The starting design is a 64-residue minibinder with three helices, set against translation initiation factor IF-3 from Fusobacterium nucleatum subsp. nucleatum. Every structure and binding effect described here is computed, and none is measured.

Target sequence: MYFRTGFCLFYFFQWRCSVISDKTRINEKIRGKEFRIISFDGEQLGIMTAEQALNLASSQGYDLVEIAPSATPPVCKIMDYSKYKYEQTRKLKEAKKNQKQVVIKEIKVTARIDSHDLETKLNQVTKFLEKENKVKVTLVLFGREKMHANLGVTTLDEIAEKFSETAEVEKKYADKQKHLILSPKKVK

Starting binder sequence: PSKAERIIRMLRAMGIELSPKQEEQARKFIREILKENGDDDDDDDDMDQIIIQAKLYVEAMQAQ

Modelled complex:
């Protein structure tokens, strides 16, 4: 830990706390007797101690990163970890953009929903599925309706049947709050 | 889908090709990371760090 000024200490400590949420062990945090070491260009350098590996990484201006702690012996790689994280975060962001993000829209129904309100809710479900969103249809029970949960399940079953051919339906009736998850079917 | 399955799907979306054996090894590694982090790590930033860590593991496994 390096201390030049009091202000730098505060910001450096706060940044370090954020990095600690990343459980990957690097540099002096690496613990153990022997490690398999991979160079920055992918060449396997054999088995050495943490001290030898850290000295090698430091002499090249790189980090020692523990990438496979459960291996026997654990595996470390010499690399610029900050640069790797930055580049992979960007690649991950692009992959998420190219993968359509699935937004789950919630629609609530009651056990005694009348036919007009039900039709309105079904039209909303249809619209959300057309936009490639998942739909969560939640059964809400008020007061005396808690005594008639079977009526609510019948309503959910009716909804599931109506969408059985246009969506993939998951029934979550075991959960504390009974619901359906409707997923848009993909082009086969 | 489980957290581990979502992470595997994201690795494939990032261009990682996994054999069935490599996929099983990656799932075991991811489950160990998730066990250490607990259920409180549903934040998108925490999931991103797990994905990046898993990607680094898989890349090392494939280099051997």
């Amino acid at each position: 830990m390096y201390f030049r000024t009091g202000f730098c200490l505060f910001y450096f400590f706060q940044w370090r706390c954020s990095v600690i949420s990343d459980k990957t062990r690097i540099n002096e945090k690496i613990r153990g007797k022997e490690f398999r070491i991979i160079s920055f260009d992918g060449e396997q350098l054999g088995i050495m101690t943490a001290e030898q590996a850290l000295n090698l990484a430091s002499s090249q201006g790189y980090d020692l990163v523990e990438i496979a702690p459960s291996a026997t012996p654990p595996v470390c790689k010499i690399m610029d970890y900050s640069k790797y994280k930055y580049e992979q975060t960007r690649k991950l962001k692009e992959a998420k953009k190219n993968q359509k993000q699935v937004v789950i829209k919630e629609i609530k129904v009651t056990a005694r929903i009348d036919s007009h309100d039900l039709e309105t809710k079904l039209n909303q479900v249809t619209k959300f599925l057309e936009k490639e969103n998942k739909v969560k249809v939640t059964l809400v029970l008020f007061g005396r309706e808690k005594m008639h949960a079977n009526l609510g399940v019948t309503t959910l079953d009716e909804i599931a049947e109506k969408f059985s051919e246009t969506a993939e339906v998951e029934k979550k009736y075991a959960d504390k709050q009974k619901h359906l998850i409707l997923s848009p079917k993909k082009v086969k | 889908p489980s957290k581990a399955e979502r992470i595997i799907r994201m690795l494939r979306a990032m261009g990682i090709e996994l054999s069935p054996k490599q996929e099983e090894q990656a799932r075991k590694f991811i489950r160990e990371i998730l066990k250490e982090n607990g259920d409180d790590d549903d934040d998108d930033d925490d999931m991103d760090q797990i994905i990046i860590q898993a990607k680094l593991y898989v890349e090392a496994m494939q280099a051997q």

The binder's third helix makes most of the contacts. Its I51 and I52 rest on the target helix that carries Y84, Q88 and L92, while L56 and A60 reach the target's strand residue I67. The binder's D48 forms a salt bridge with target K96, and its Q49, Q53, K55 and E59 supply hydrogen bonds. From the first helix, M10 and M14 lean on target L92. From the second, F29 and E32 meet the target loop at P69 and S70.

Every mutation below is in the binder, and each candidate is built on the running best and compared with it.

## Candidate 1: A13L

How does the A13L variant bind the target compared with the starting design?

Prediction: It binds about as well. In the first helix, A13 only grazes the target's A95 and Q99. The longer leucine settles against Q99, but covering a polar residue at the edge of the site probably buries little hydrophobic surface. The starting design remains the running best.

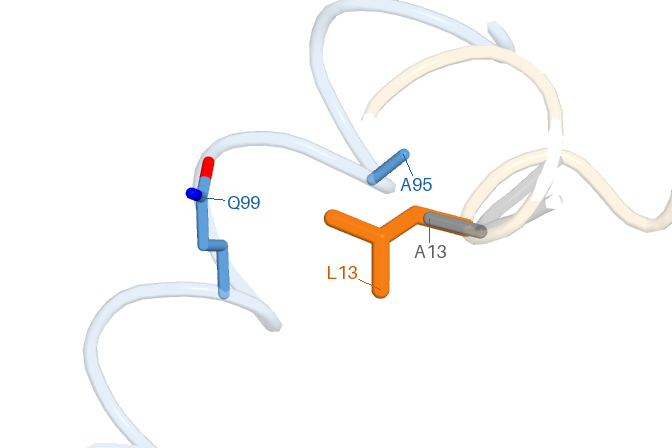
A13L is shown near target A95 and Q99, with the old side chain in gray, the new one in orange and the target's residues in blue. These views use one predicted model apiece and draw its polar contacts as dashes; the text counts only contacts that most of the models share.

## Candidate 2: L56F

Is the L56F variant's binding stronger or weaker?

Prediction: Weaker. From the third helix, L56 nestles among the target's I67, M79 and Y84, with a backbone hydrogen bond to Y84. Phenylalanine keeps those neighbours and adds V65, but that hydrogen bond disappears. The binder's I52 also loses target Y84, and its Y57 loses target A68. New contacts with target I20 and K23 do not compensate. The rigid ring may be too bulky to let the helix seat as before, and leucine stays.

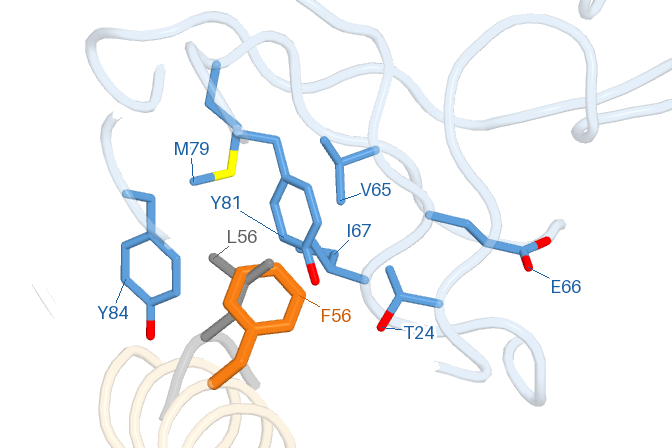
L56F is shown among target residues including V65, I67, M79 and Y84.

## Candidate 3: Q49N

If Q49N goes into the binder, is the complex more or less stable?

Prediction: More stable. Q49, early in the third helix, hydrogen-bonds to the target's K85. Asparagine keeps that bond, adds one to target S21 and lies against D22. The shorter amide seems better placed to link these two parts of the target. An unfavorable approach between binder K55 and target K91 also eases. Q49N is carried forward.

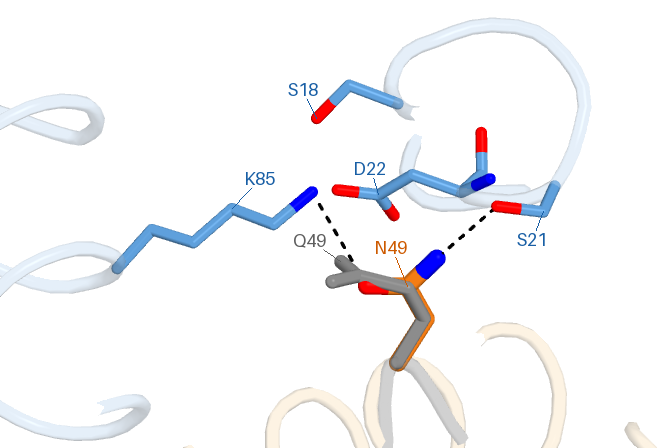
Q49N is shown with target S18, S21, D22 and K85.

## Candidate 4: A60V

Does A60V weaken or strengthen the binder's association with the target?

Prediction: It strengthens it. Both alanine and valine, late in the third helix, touch the target's I67, and with valine present the binder's Y57 reaches I67 too. The extra methyl groups probably fill out the packing over this hydrophobic strand residue. A60V joins Q49N in the running best.

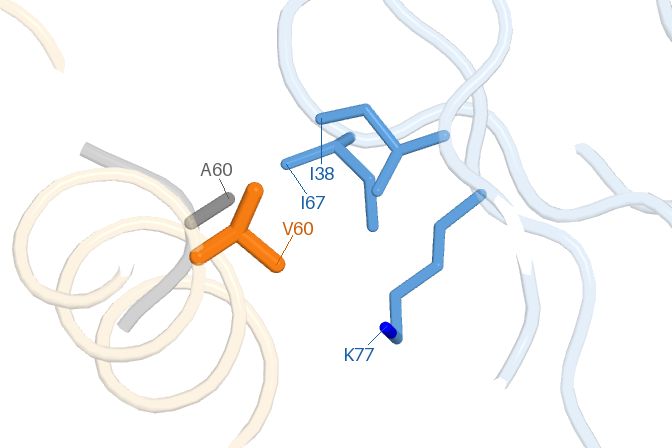
A60V is shown with target I38, I67 and K77.

## Candidate 5: A13L

With Q49N and A60V now in place, does A13L leave binding intact?

Prediction: Yes, essentially untouched. Leucine again turns a glancing approach to the target's A95 and Q99 into packing against Q99. The same result in a second background suggests that this peripheral contact is worth little. Alanine stays.

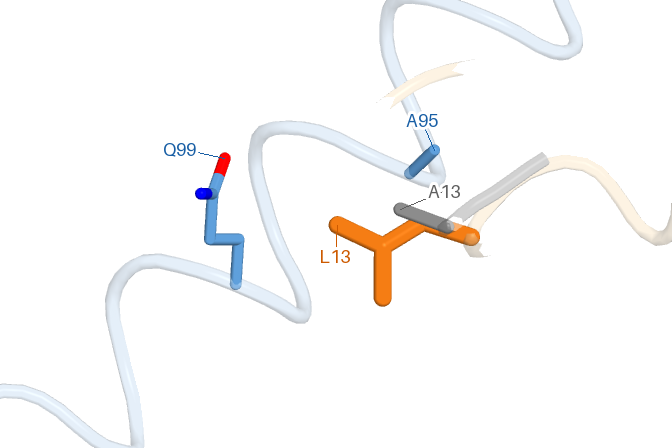
A13L is shown beside target A95 and Q99.

## Candidate 6: D48Y and Y57W

Do D48Y and Y57W together give better affinity than the running best has?

Prediction: No, poorer affinity. Both lie in the third helix. D48 rests on the target's L92 and pairs with K96. Tyrosine keeps L92 and touches target K93, but cannot form the salt bridge, which the binder's D44 takes up instead. Y57 packs against target I67 and A68, whereas the larger tryptophan hardly reaches them. The binder's I52 also loses target K85. Either mutation could account for the decline, and neither is kept.

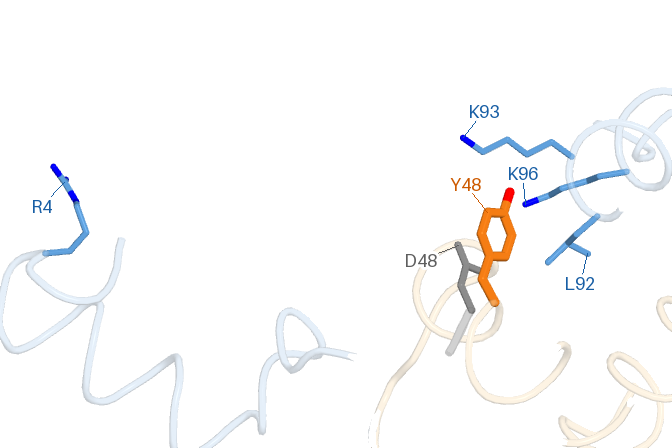
D48Y is shown with target R4, L92, K93 and K96.

## Candidate 7: N37D

How does the N37D variant bind compared with the running best?

Prediction: It binds much as the running best does. N37, in the second helix, lies against K23 in a target loop, and aspartate turns that contact into a salt bridge. An exposed charge pair may gain little, since water already solvates both partners well. N37D is not adopted.

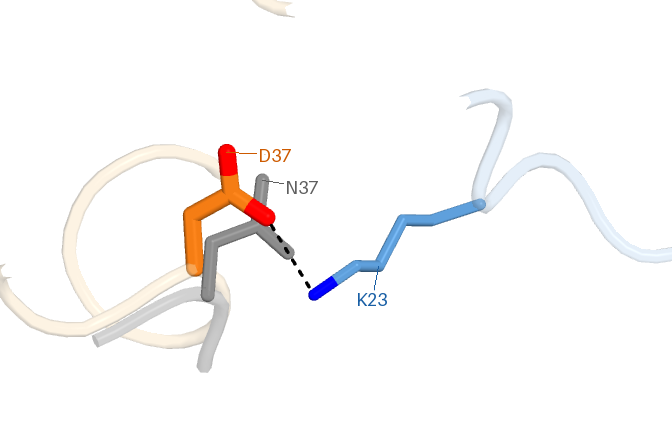
N37D is shown next to target K23.

## Candidate 8: E32D

Which word fits the E32D variant's binding, stronger or weaker?

Prediction: Neither; it is about equal. E32, in the second helix, hydrogen-bonds to the target's S70. Aspartate has the same charge but is shorter, and it scarcely reaches the serine. That hydrogen bond therefore appears to contribute little. The running best keeps glutamate.

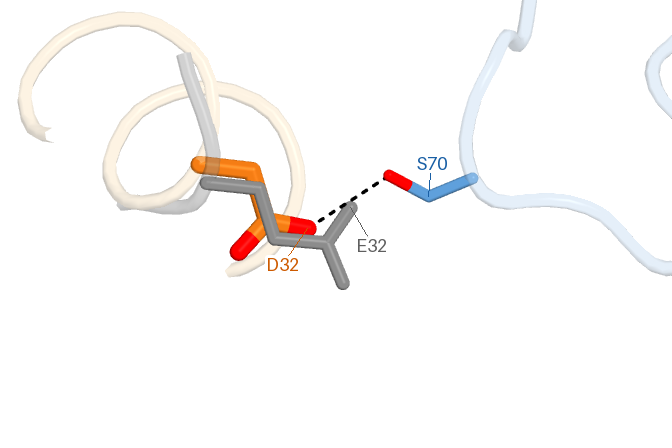
E32D is shown next to target S70.

## Candidate 9: F29Q

Would F29Q make the complex more or less stable?

Prediction: About equally stable. In the running best, F29 of the second helix only skims the target's I67, A68 and P69, and glutamine does likewise. The ring seems to bury too little against the target to be missed. Binder N49 loses its bond to the backbone of target S18, and binder Y57 slips off I67, without evident cost. F29Q is set aside.

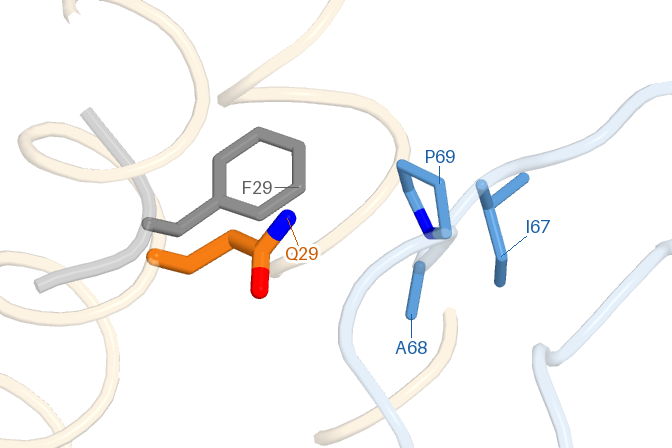
F29Q is shown with target I67, A68 and P69.

## Candidate 10: N37V

Does N37V weaken or strengthen the association?

Prediction: It does neither. Valine lies against the target's K23 as asparagine does, and the binder's N49 again lets go of the backbone of target S18. Amide, acidic and small hydrophobic side chains fare alike here, which suggests that polarity matters little among residues of this size. The running best is unchanged.

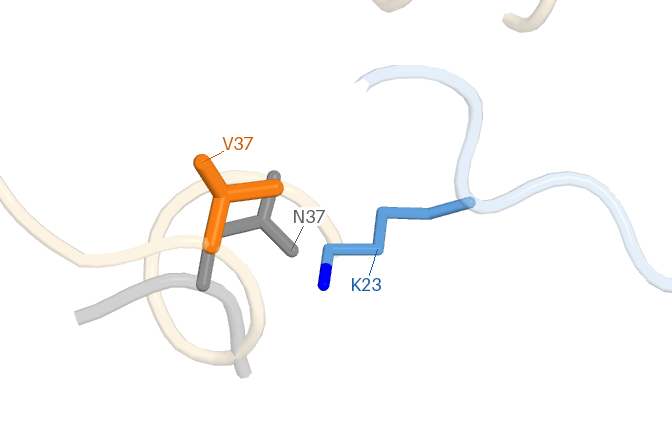
N37V is shown beside target K23.

## Candidate 11: Q64L

Does Q64L leave binding intact?

Prediction: Yes, it is essentially unchanged. Q64, the binder's last residue, touches and hydrogen-bonds to the target's Q44. Leucine gives up the bond and packs against target I38 and Q44. The polar and hydrophobic contacts may be of similar value, or may both count for little at a chain end. Glutamine is retained.

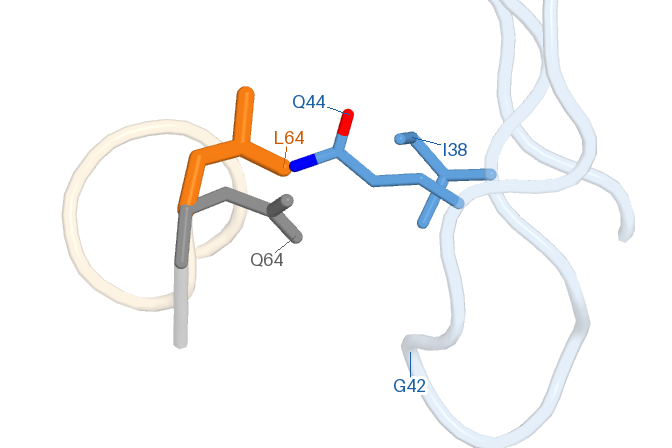
Q64L is shown with target I38, G42 and Q44.

## Candidate 12: D45M and Q53F

Does the variant with D45M and Q53F have better affinity than the running best?

Prediction: No, its affinity is poorer. In the third helix, D45 brushes the target's S21, while methionine finds no lasting partner. Q53 by now has only slight contact with target T24, and phenylalanine packs against T24, V65 and Y81. Binder L56 also gains target Y81, but binder N49 loses its hold on S18, S21 and D22. The new packing may come at the expense of that polar network, though the effects of the two mutations cannot be separated. Both are dropped.

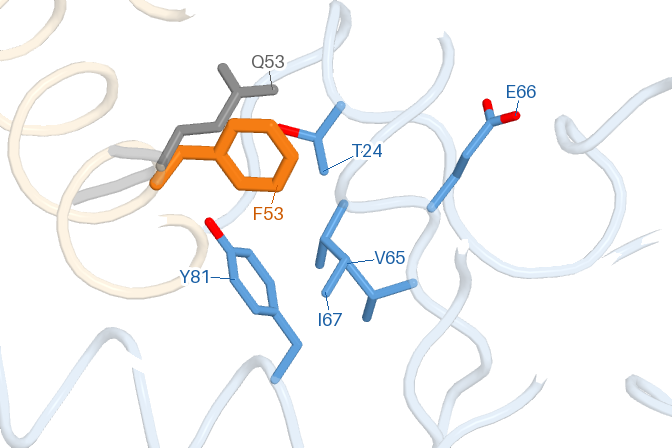
Q53F is shown among target residues including T24, V65 and Y81.

## Candidate 13: N49R

How does the N49R variant bind compared with the running best?

Prediction: It binds more weakly. N49 hydrogen-bonds to the target's S18, S21 and K85 and rests on D22. Arginine still touches D22 and bonds to the backbone of S21, but loses S18 and K85. Binder I52 also loses target K85, and binder Y57 loses I67. A long, positive side chain is probably ill suited to this spot beside a lysine. Asparagine stays.

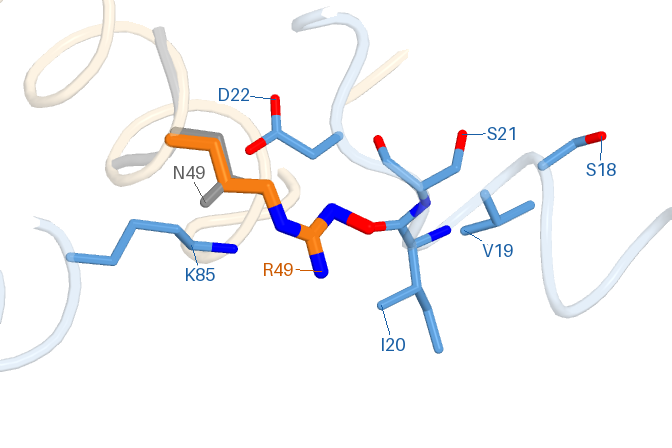
N49R is shown with target residues including S18, S21, D22 and K85.

## Candidate 14: N37Y and D41A

With N37Y and D41A together, is binding stronger or weaker?

Prediction: Stronger. Tyrosine keeps asparagine's packing on the target's K23 and adds a hydrogen bond to its backbone. Position 41, in a binder loop, has no steady partner as either aspartate or alanine. Elsewhere, binder E36 forms a salt bridge with target R25, I52 packs on target L92 and Q53 on target T24. Tyrosine may anchor the target loop in a way the smaller residues do not, but removing a charge from the acidic binder loop could also help, and neither mutation is tested alone. Both enter the running best.

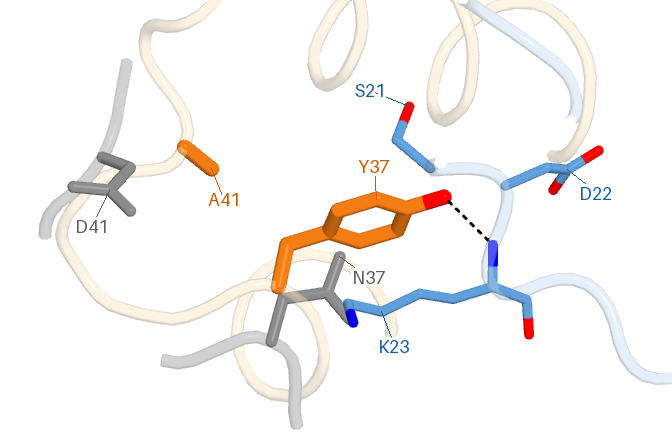
The N37Y and D41A variant is shown near target S21, D22 and K23.

## Candidate 15: E17K and N49H

If E17K and N49H go into the binder, is the complex more or less stable?

Prediction: About equally stable. Position 17, in a binder loop, stays clear of the target with either charge. Histidine at 49 gives up asparagine's hydrogen bonds to target S18 and S21, but packs on S21 and D22 and still bonds to K85. Binder Q64 also gains packing on target Q44. A compact polar ring may be an adequate substitute for asparagine, although the accompanying E17K leaves that uncertain. Neither is carried forward.

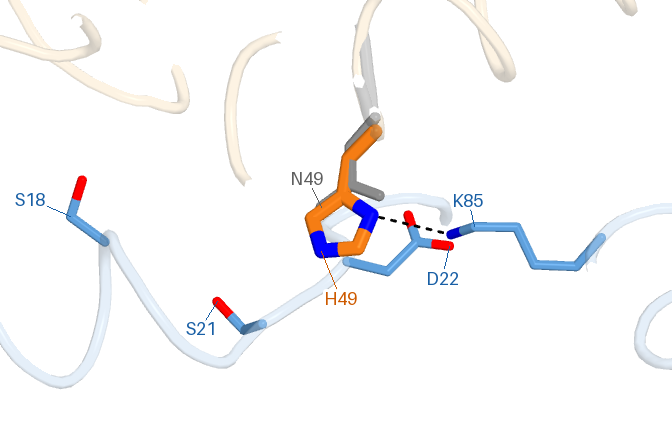
N49H is shown with target S18, S21, D22 and K85.

## Candidate 16: Q64T

Does Q64T weaken or strengthen the association?

Prediction: It does neither. In the running best, the terminal Q64 lies on the target's I38 and hydrogen-bonds to Q44 and the backbone of G42. The shorter threonine makes only faint contact with I38 and Q44. Together with Q64L, this suggests that the binder depends little on its last side chain. Q64T is not kept.

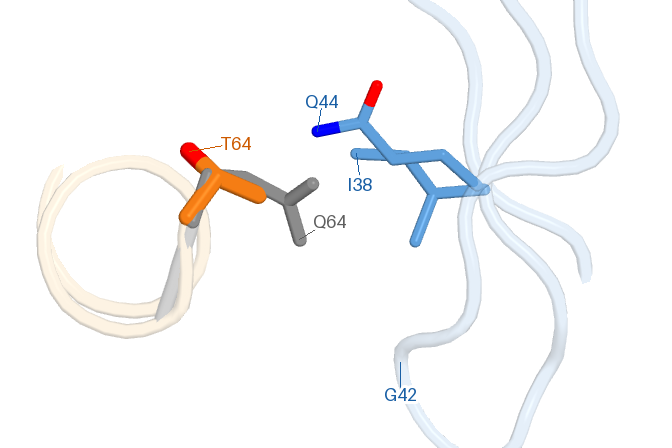
Q64T is shown with target I38, G42 and Q44.

## What this target wants from a binder

The overall best is candidate 14, which carries N37Y, D41A, Q49N and A60V. It is predicted to bind far better than the starting design, and its interface is modelled with confidence.

Final binder sequence: PSKAERIIRMLRAMGIELSPKQEEQARKFIREILKEYGDDADDDDDMDNIIIQAKLYVEVMQAQ

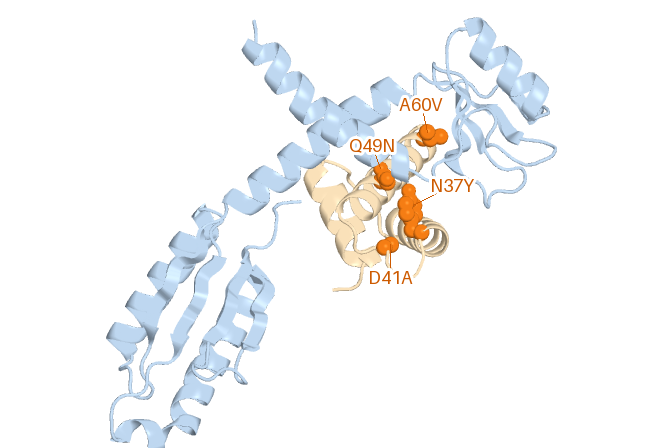
The whole final complex is shown with the target in pale blue, the binder in pale orange and the side chains that differ from the start as orange spheres.

The predictions favor a third helix that lays aliphatic side chains on the target's hydrophobic surface: leucine at binder position 56 against I67, M79 and Y84, and valine at 60 over I67. The binder's I51, I52, M10 and M14 cover the region around target L92, with K55 and E59 bonding to target Q88 and Y84, though none of these is varied here.

At binder position 49, the predictions favor a compact polar residue that reaches both target S21 and K85. Asparagine does this, and histidine appears tolerable. They also favor tyrosine at 37, against target K23, in combination with alanine at 41.

The changes to avoid, by these predictions, are phenylalanine at 56, arginine at 49, and the pairs D48Y with Y57W and D45M with Q53F. Each brings in bulk and new contacts while disturbing existing ones. The substitutions tried at binder positions 13, 29, 32 and 64 leave predicted binding about the same, so a contact gained or lost at the rim of this site need not change the outcome.